User: The target is a Tat pathway signal protein from Caulobacterales.

Target sequence: MTSRRSLLILAAALAAAPPLARAEEQKKKGGGLTYLQLQTLSATVLRGDGRRGVMTVEVGVDIPNNGLRARAQISQPRLRAAYVQALQTYASGLGPGAPPDADYISRMLQTETDHVLGGPGGKLLLGTILIN

Starting minibinder: DERASIVEAVNTKELIEDLIEFLKEILKKDKPPKKSDKRRLKEFIKRFKRLAEEAKDKGIFQWIVSNIKELDTPSSIEFFLNQLEKLIERLEQ

Folding the sequences together gives this model.
Amino acid sequence: MTSRRSLLILAAALAAAPPLARAEEQKKKGGGLTYLQLQTLSATVLRGDGRRGVMTVEVGVDIPNNGLRARAQISQPRLRAAYVQALQTYASGLGPGAPPDADYISRMLQTETDHVLGGPGGKLLLGTILIN
Amino acid sequence: DERASIVEAVNTKELIEDLIEFLKEILKKDKPPKKSDKRRLKEFIKRFKRLAEEAKDKGIFQWIVSNIKELDTPSSIEFFLNQLEKLIERLEQ
Repeated sequence: MTSRRSLLILAAALAAAPPLARAEEQKKKGGGLTYLQLQTLSATVLRGDGRRGVMTVEVGVDIPNNGLRARAQISQPRLRAAYVQALQTYASGLGPGAPPDADYISRMLQTETDHVLGGPGGKLLLGTILIN
Repeated sequence: DERASIVEAVNTKELIEDLIEFLKEILKKDKPPKKSDKRRLKEFIKRFKRLAEEAKDKGIFQWIVSNIKELDTPSSIEFFLNQLEKLIERLEQ
């Protein structure tokens, strides 16, 4: 008797879940959408055996100010270009098999963020660093 | 050395899960971390550094420690939490 109602409720919940979750998030949002996620950064490194590897870095930028964030969205190609260039320079100086220095990478990319944005106001968020 | 890699993966996963649970508690408050939260986060730093001493790939631990030091806002916590959850999914595969 209740299984047909259970299936309909489940289907409706699945179909409606993303819109309902989004609506609730909008009502509660005071600033939860203030960071920008950038595309994964890549650079070539030397592995411990001397073979080439790829270092990938996930990056976001938290920009609480609405006007600066809108300008940063327009400037994302410039941000990405600066980050890729800085990361490639860093990776080129990294010894074979040397672990990446997350604190240094974070400060380096923060410097590039400030340069592209024309001042402070964007905080670099450093995601996972992997070498493959 | 497969044995060491298995132990490292299990211990790392457990500690990341503990951190995720704690970060979710902070995020529910929808406020910056308090001083008491920051003291607990420093204890996480010590535990991750301890695991890193035995690890072949120290980059994950350096990244985690670097992020813990920089958790100032709900947005920074949410970003880090999302990255940790992605990491757990990879460890489970």

None of these binders has been made or tested, so all structures and binding effects are predictions.

Does changing the binder's D to L at position 72 and F to L at position 79 enhance predicted affinity?

Model: No, it is greatly diminished, so the starting design remains the baseline. Binder D72, in a loop, forms a salt bridge with target K123, while F79, in helix 4, rests against target Y35, V59, G60, L125, L126 and G127. Leucine offers neither charge nor a broad ring, but the variant has no reliable pose and the two effects cannot be separated.

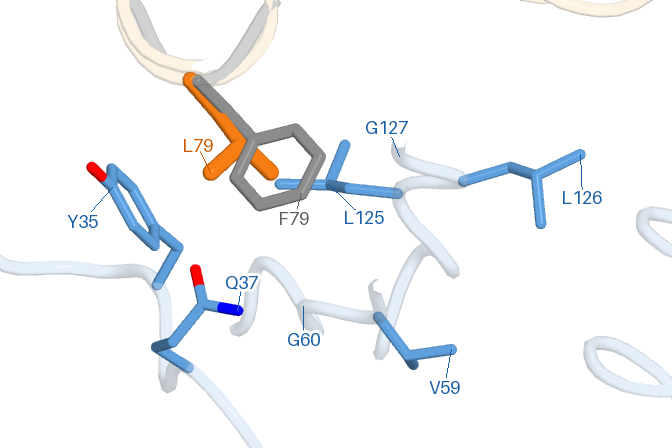
F to L at position 79 on the earlier pose, with the old side chain gray, the new one orange and target residues, including Y35 and L125, blue. Here and below, any dashes link polar atoms that lie close in one sampled model; the text counts only contacts that most of the models share.

User: Changing Q to E at position 62 and F to S at position 79 leaves predicted binding about equal. True or false?

Model: False; it is far worse, and the baseline stays. Binder Q62, in helix 3, only grazes target P99 through A102. No dependable pose emerges, though putting a small polar serine on F79's largely hydrophobic patch seems the likelier cause.

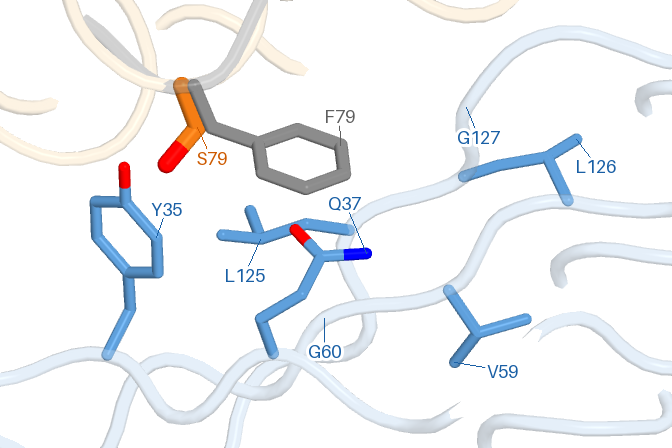
F to S at position 79 on the earlier pose, near target Y35, V59 and L125.

User: If we swap S to A at position 76 and F to G at position 79, does the modelled hold differ?

Model: Yes, it weakens sharply, so neither is kept. Binder S76, in helix 4, merely brushes target L125. Glycine removes the neighboring ring and tends to destabilize helices, which may explain why the binder cannot be placed reliably.

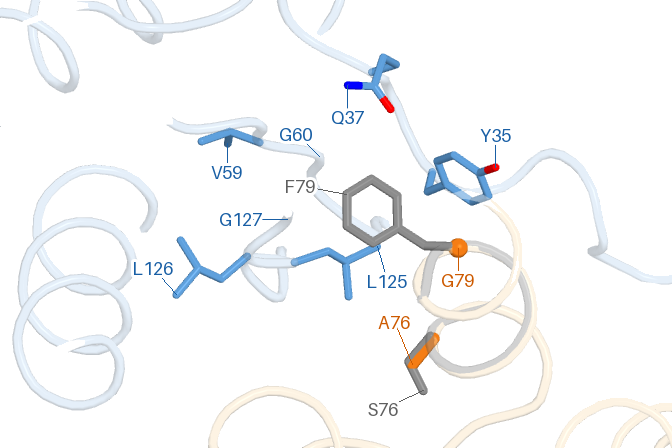
F to G at position 79 and S to A at position 76 on the earlier pose, near target Y35 and L125.

User: Does E to Q at position 78 enhance predicted affinity?

Model: Yes, and this becomes the baseline. The helix 4 glutamate hardly reaches target G32, whereas glutamine lies against target L33 in a shifted pose. A neutral amide is probably easier to settle beside leucine than a charge is.

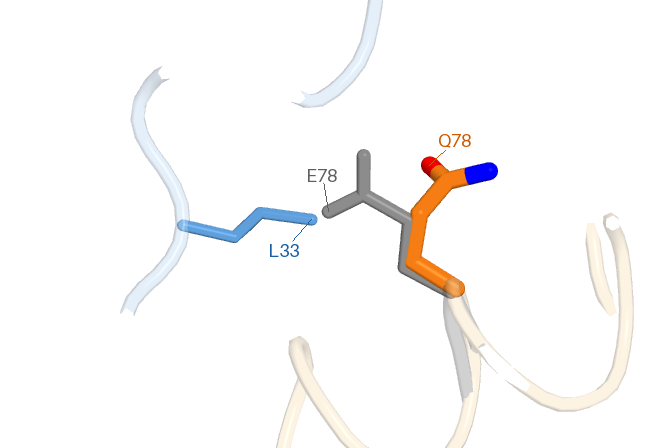
E to Q at position 78 beside target L33, with the old binder laid onto the new pose.

User: With E to Q at position 85, predicted binding is about equal. True or false?

Model: True, so the baseline stands. Neither side chain at this helix 4 position keeps contact with the target. The pose moves and binder Q83 gains a hydrogen bond to target T128, without evident benefit.

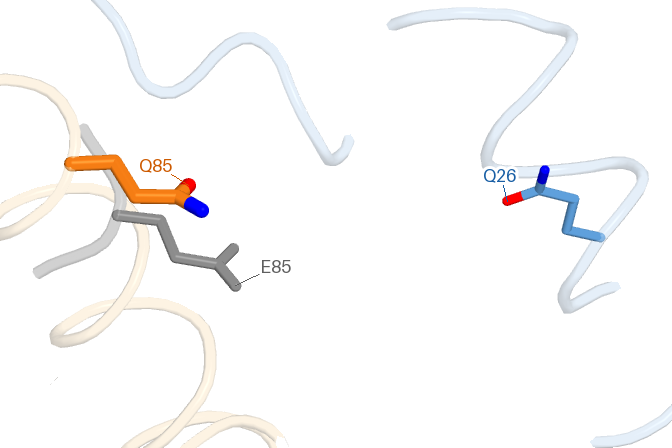
E to Q at position 85, with target Q26.

User: If we swap Q to M at position 62 and D to F at position 72, does the expected grip change?

Model: Not really, and neither is adopted. In this baseline, binder Q62 only skims target P100 through A102, and D72 scarcely meets target K123, so there may be little to lose. Neither replacement finds a lasting contact, and binder S75 leaves target D62 as the pose shifts.

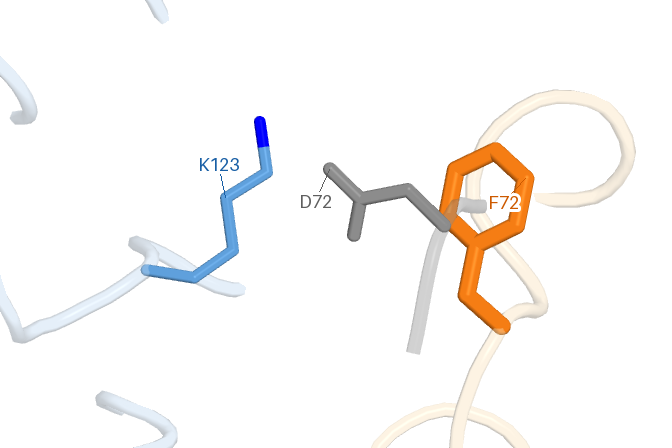
D to F at position 72, with target K123.

User: Is predicted affinity enhanced by T to S at position 73?

Model: Yes, making this the new baseline. Both residues at this loop position hydrogen-bond to target D62. The pose adjusts and binder D72 now sits against target K123, suggesting that dropping threonine's methyl lets the loop fit more closely.

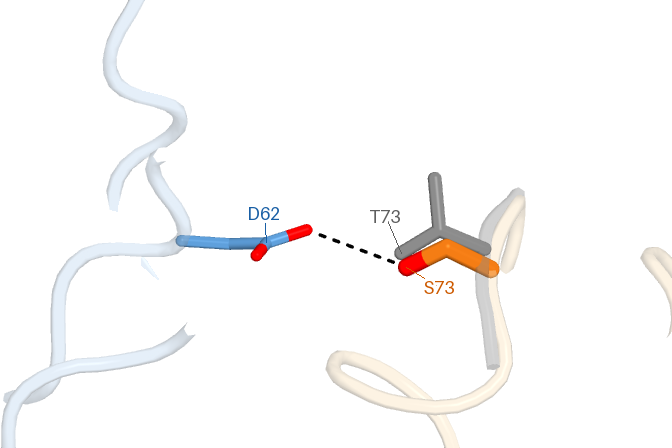
T to S at position 73, with target D62.

User: R to F at position 90 makes little difference to computed binding. True or false?

Model: False; it is worse, and the arginine stays. Binder R90, in helix 4, packs against target L130. In a shifted pose, phenylalanine gives that up for glancing contacts with target L7 and A11. Arginine's long, flexible chain may reach L130 where a rigid ring cannot.

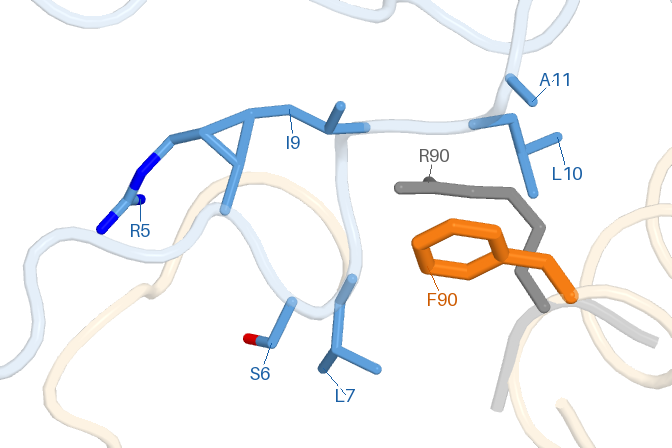
R to F at position 90 near target L7 and A11, with the old binder laid onto the new pose.

User: If we swap L to Y at position 71, is the modelled hold any different?

Model: Yes, much weaker, so it is dropped. This loop leucine only brushes target K123, and tyrosine makes no stable contact. The pose shifts, separating binder D72 from target K123 and binder S75 from target D62. The larger ring may disturb the loop that positions them.

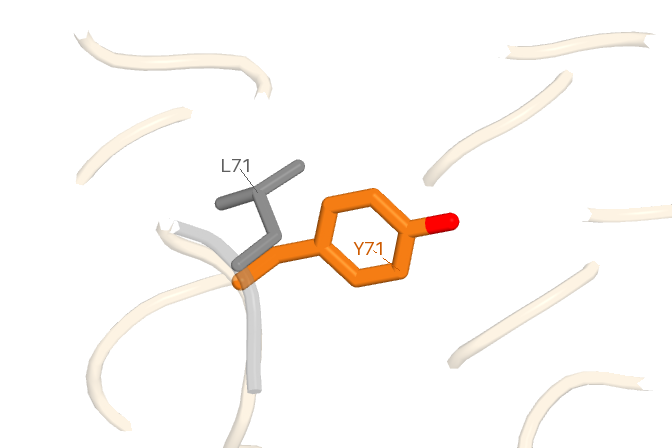
L to Y at position 71, with the old binder laid onto the new pose and no target residue close enough to draw.

User: Do G to T at position 59 and E to S at position 70 enhance predicted affinity?

Model: Yes, and both of these helix 3 changes enter the baseline. Threonine packs against target P100 and I129, where glycine had no consistent contact. Serine keeps the backbone hydrogen bond to target K123 but loses glutamate's salt bridge, and binder S75 comes off target D62. The added packing plausibly outweighs those losses, though neither change appears alone.

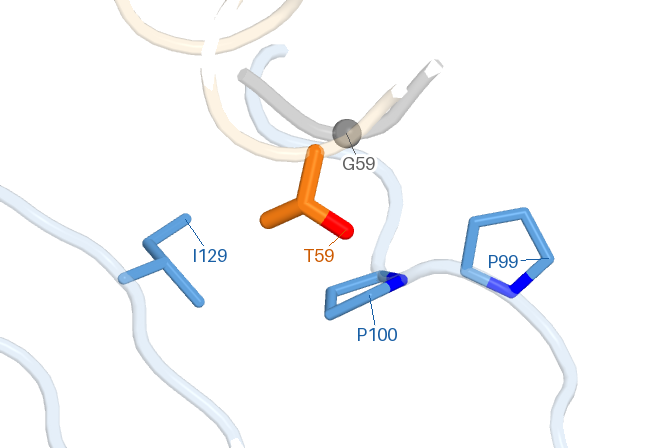
G to T at position 59, with target P99, P100 and I129.

User: W to A at position 63 leaves expected binding about equal. True or false?

Model: False; it is far worse, and W63 remains. This helix 3 tryptophan covers target L126, G127 and T128 and hydrogen-bonds to the backbone of L126 and G127. Alanine just grazes G127. Binder I60 gains contact with target L130, while S75 loses its packing on target Y35. Tryptophan's broad ring and NH donor appear well suited to this strand.

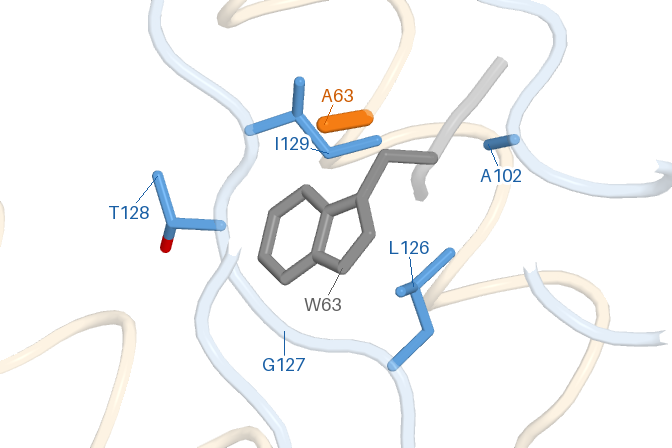
W to A at position 63, with target L126, G127, T128 and I129.

User: If we swap D to Q at position 72, does the predicted hold change?

Model: Yes, it loosens, so the baseline stands. Binder D72 now both packs and forms a salt bridge with target K123. Neutral glutamine does neither, and binder S70 also loses its backbone bond to that lysine. The charge seems to matter when the loop is close enough to use it.

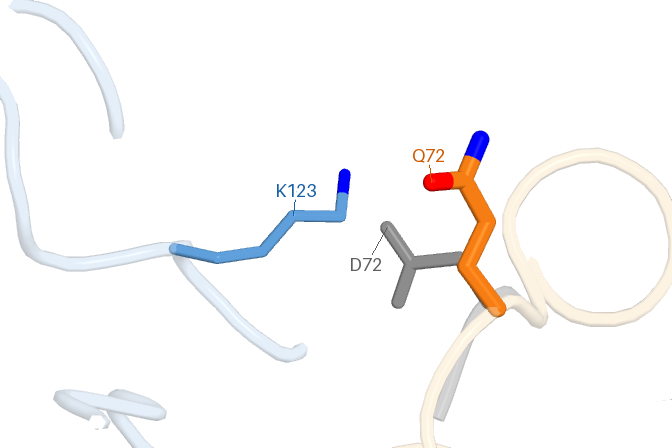
D to Q at position 72, with target K123.

User: Do S to N at position 70 and D to S at position 72 enhance modelled affinity?

Model: No, it is diminished, and neither is kept. Both replacements only skim target K123, forfeiting the backbone hydrogen bond and the salt bridge. That fits the glutamine result, although either change could contribute.

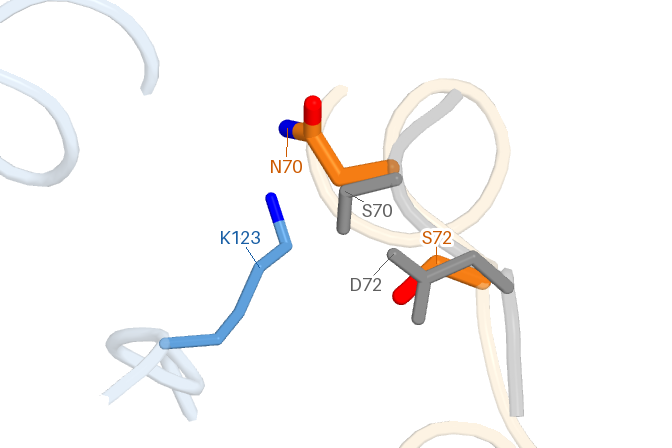
D to S at position 72 and S to N at position 70, with target K123.

User: With F to Q at position 79, predicted binding is about equal. True or false?

Model: False; it is far worse, with no trustworthy pose, so F79 stays. This change comes alone, showing that replacing the ring is enough to undo the modelled interface. A polar amide is probably a poor cover for target Y35, V59 and L125.

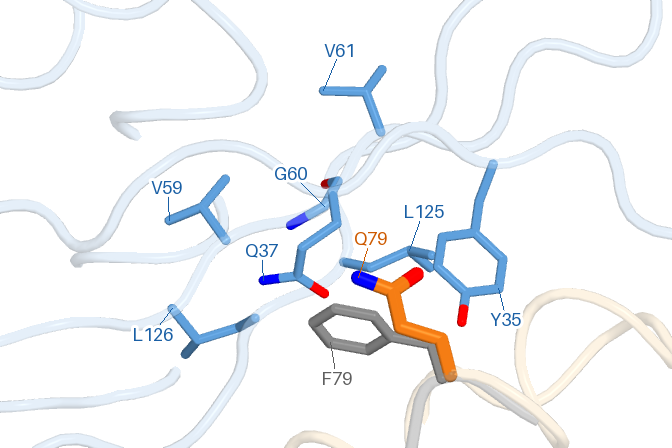
F to Q at position 79 on the earlier pose, near target Y35, V59 and L125.

User: If we swap R to K at position 40 and N to A at position 67, does the computed grip differ?

Model: Yes, it tightens, and both join the baseline. Position 40, in helix 2, has no regular target contact either way. In helix 3, alanine gives up asparagine's hydrogen bond to the target L126 backbone and only brushes that residue. Meanwhile, binder K69 gains a salt bridge with target D103, and binder Q83 a hydrogen bond to target T128. Alanine may help the helix settle, but credit cannot go to either change alone.

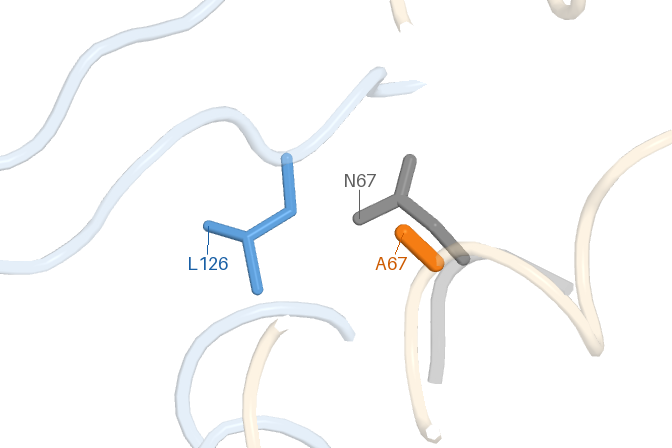
N to A at position 67, with target L126.

User: Does F to N at position 79 enhance predicted affinity?

Model: No, it falls steeply, and the baseline is unchanged. No reliable pose is found. Short, polar asparagine presumably cannot replace the ring's packing from target Y35 across to G127.

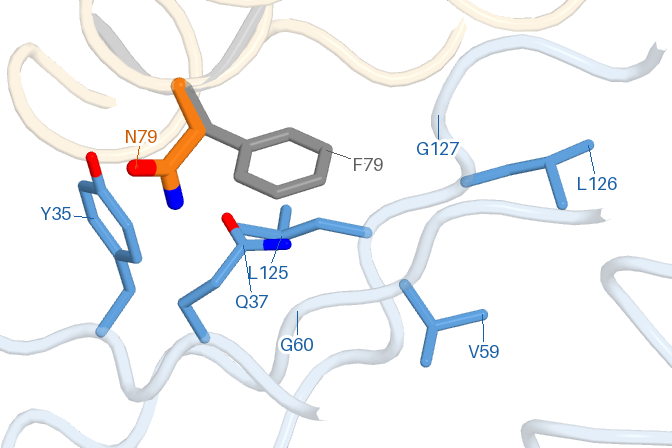
F to N at position 79 on the earlier pose, near target Y35, L125 and G127.

User: N to A at position 11 with K to E at position 35 leaves modelled binding about equal. True or false?

Model: True, and neither is carried forward. These binder positions, in helices 1 and 2, make no sustained target contact before or after.

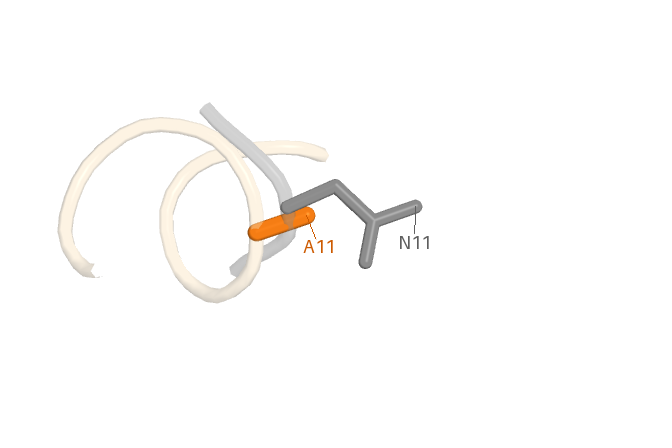
N to A at position 11, with no target residue close enough to draw.

User: If we swap K to E at position 28, does the expected hold change?

Model: Not really, so the lysine stays. Neither residue at this helix 1 position engages the target, which probably explains why reversing the charge is tolerated.

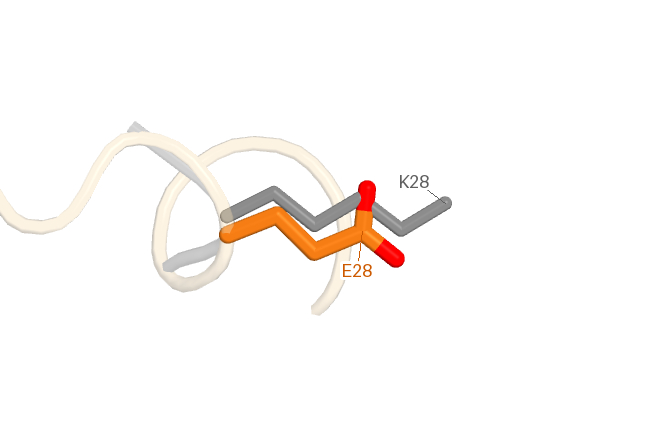
K to E at position 28, with no target residue near enough to show.

User: Does K to D at position 34 enhance predicted affinity?

Model: No, it is comparable, and the baseline holds. This binder loop position has no persistent target contact with either charge.

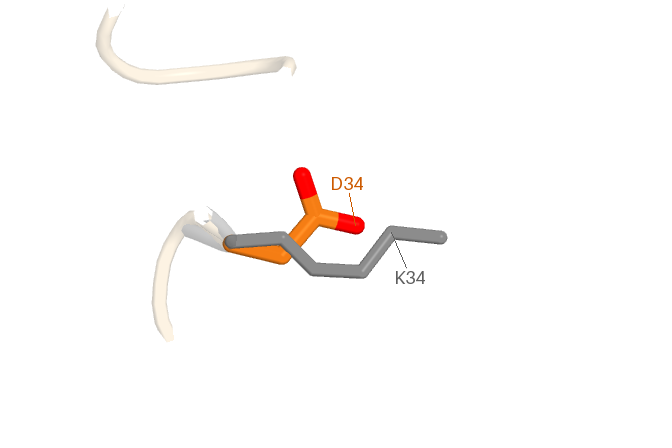
K to D at position 34, with no target residue within drawing range.

User: Which design is best overall?

Model: The best carries R to K at position 40, G to T at position 59, N to A at position 67, E to S at position 70, T to S at position 73 and E to Q at position 78. It is predicted to bind far better than the start, with a confidently modelled interface.

Final sequence: DERASIVEAVNTKELIEDLIEFLKEILKKDKPPKKSDKRKLKEFIKRFKRLAEEAKDKTIFQWIVSAIKSLDSPSSIQFFLNQLEKLIERLEQ

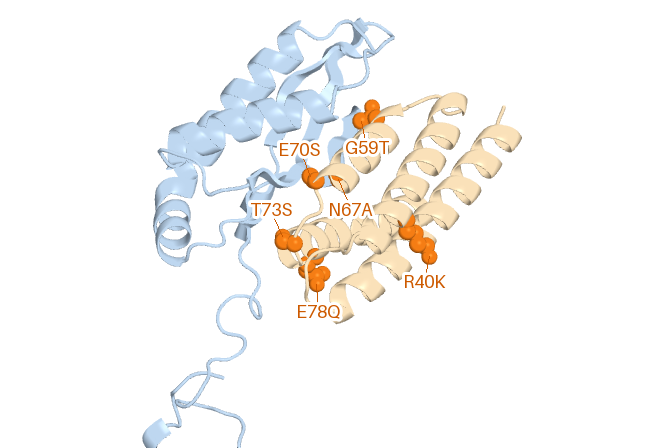
The final complex, with the target pale blue, the binder pale orange and side chains that differ from the start as orange spheres.

User: What does this target want from a binder?

Model: The predictions favor two aromatic anchors: binder F79 on the patch around target Y35, V59 and L125, and binder W63 along target L126 through I129. Around them, they favor modest packing from binder T59 on target P100 and I129, neutral Q78 on target L33 and Y35, and long, flexible R90 on target L130.

In the connecting loop, they favor an acidic binder D72 for target K123 and a small hydroxyl at 73 for target D62. The final model also pairs binder S66 and K69 with target D103, S75 with target T34, N82 with target Y35 and Q83 with target T128, though those binder positions are never varied.

The predictions argue against small or polar replacements for the anchors, tyrosine at 71, phenylalanine at 90, and neutralizing D72 once it engages the lysine. Charge reversals away from the interface offer no predicted gain.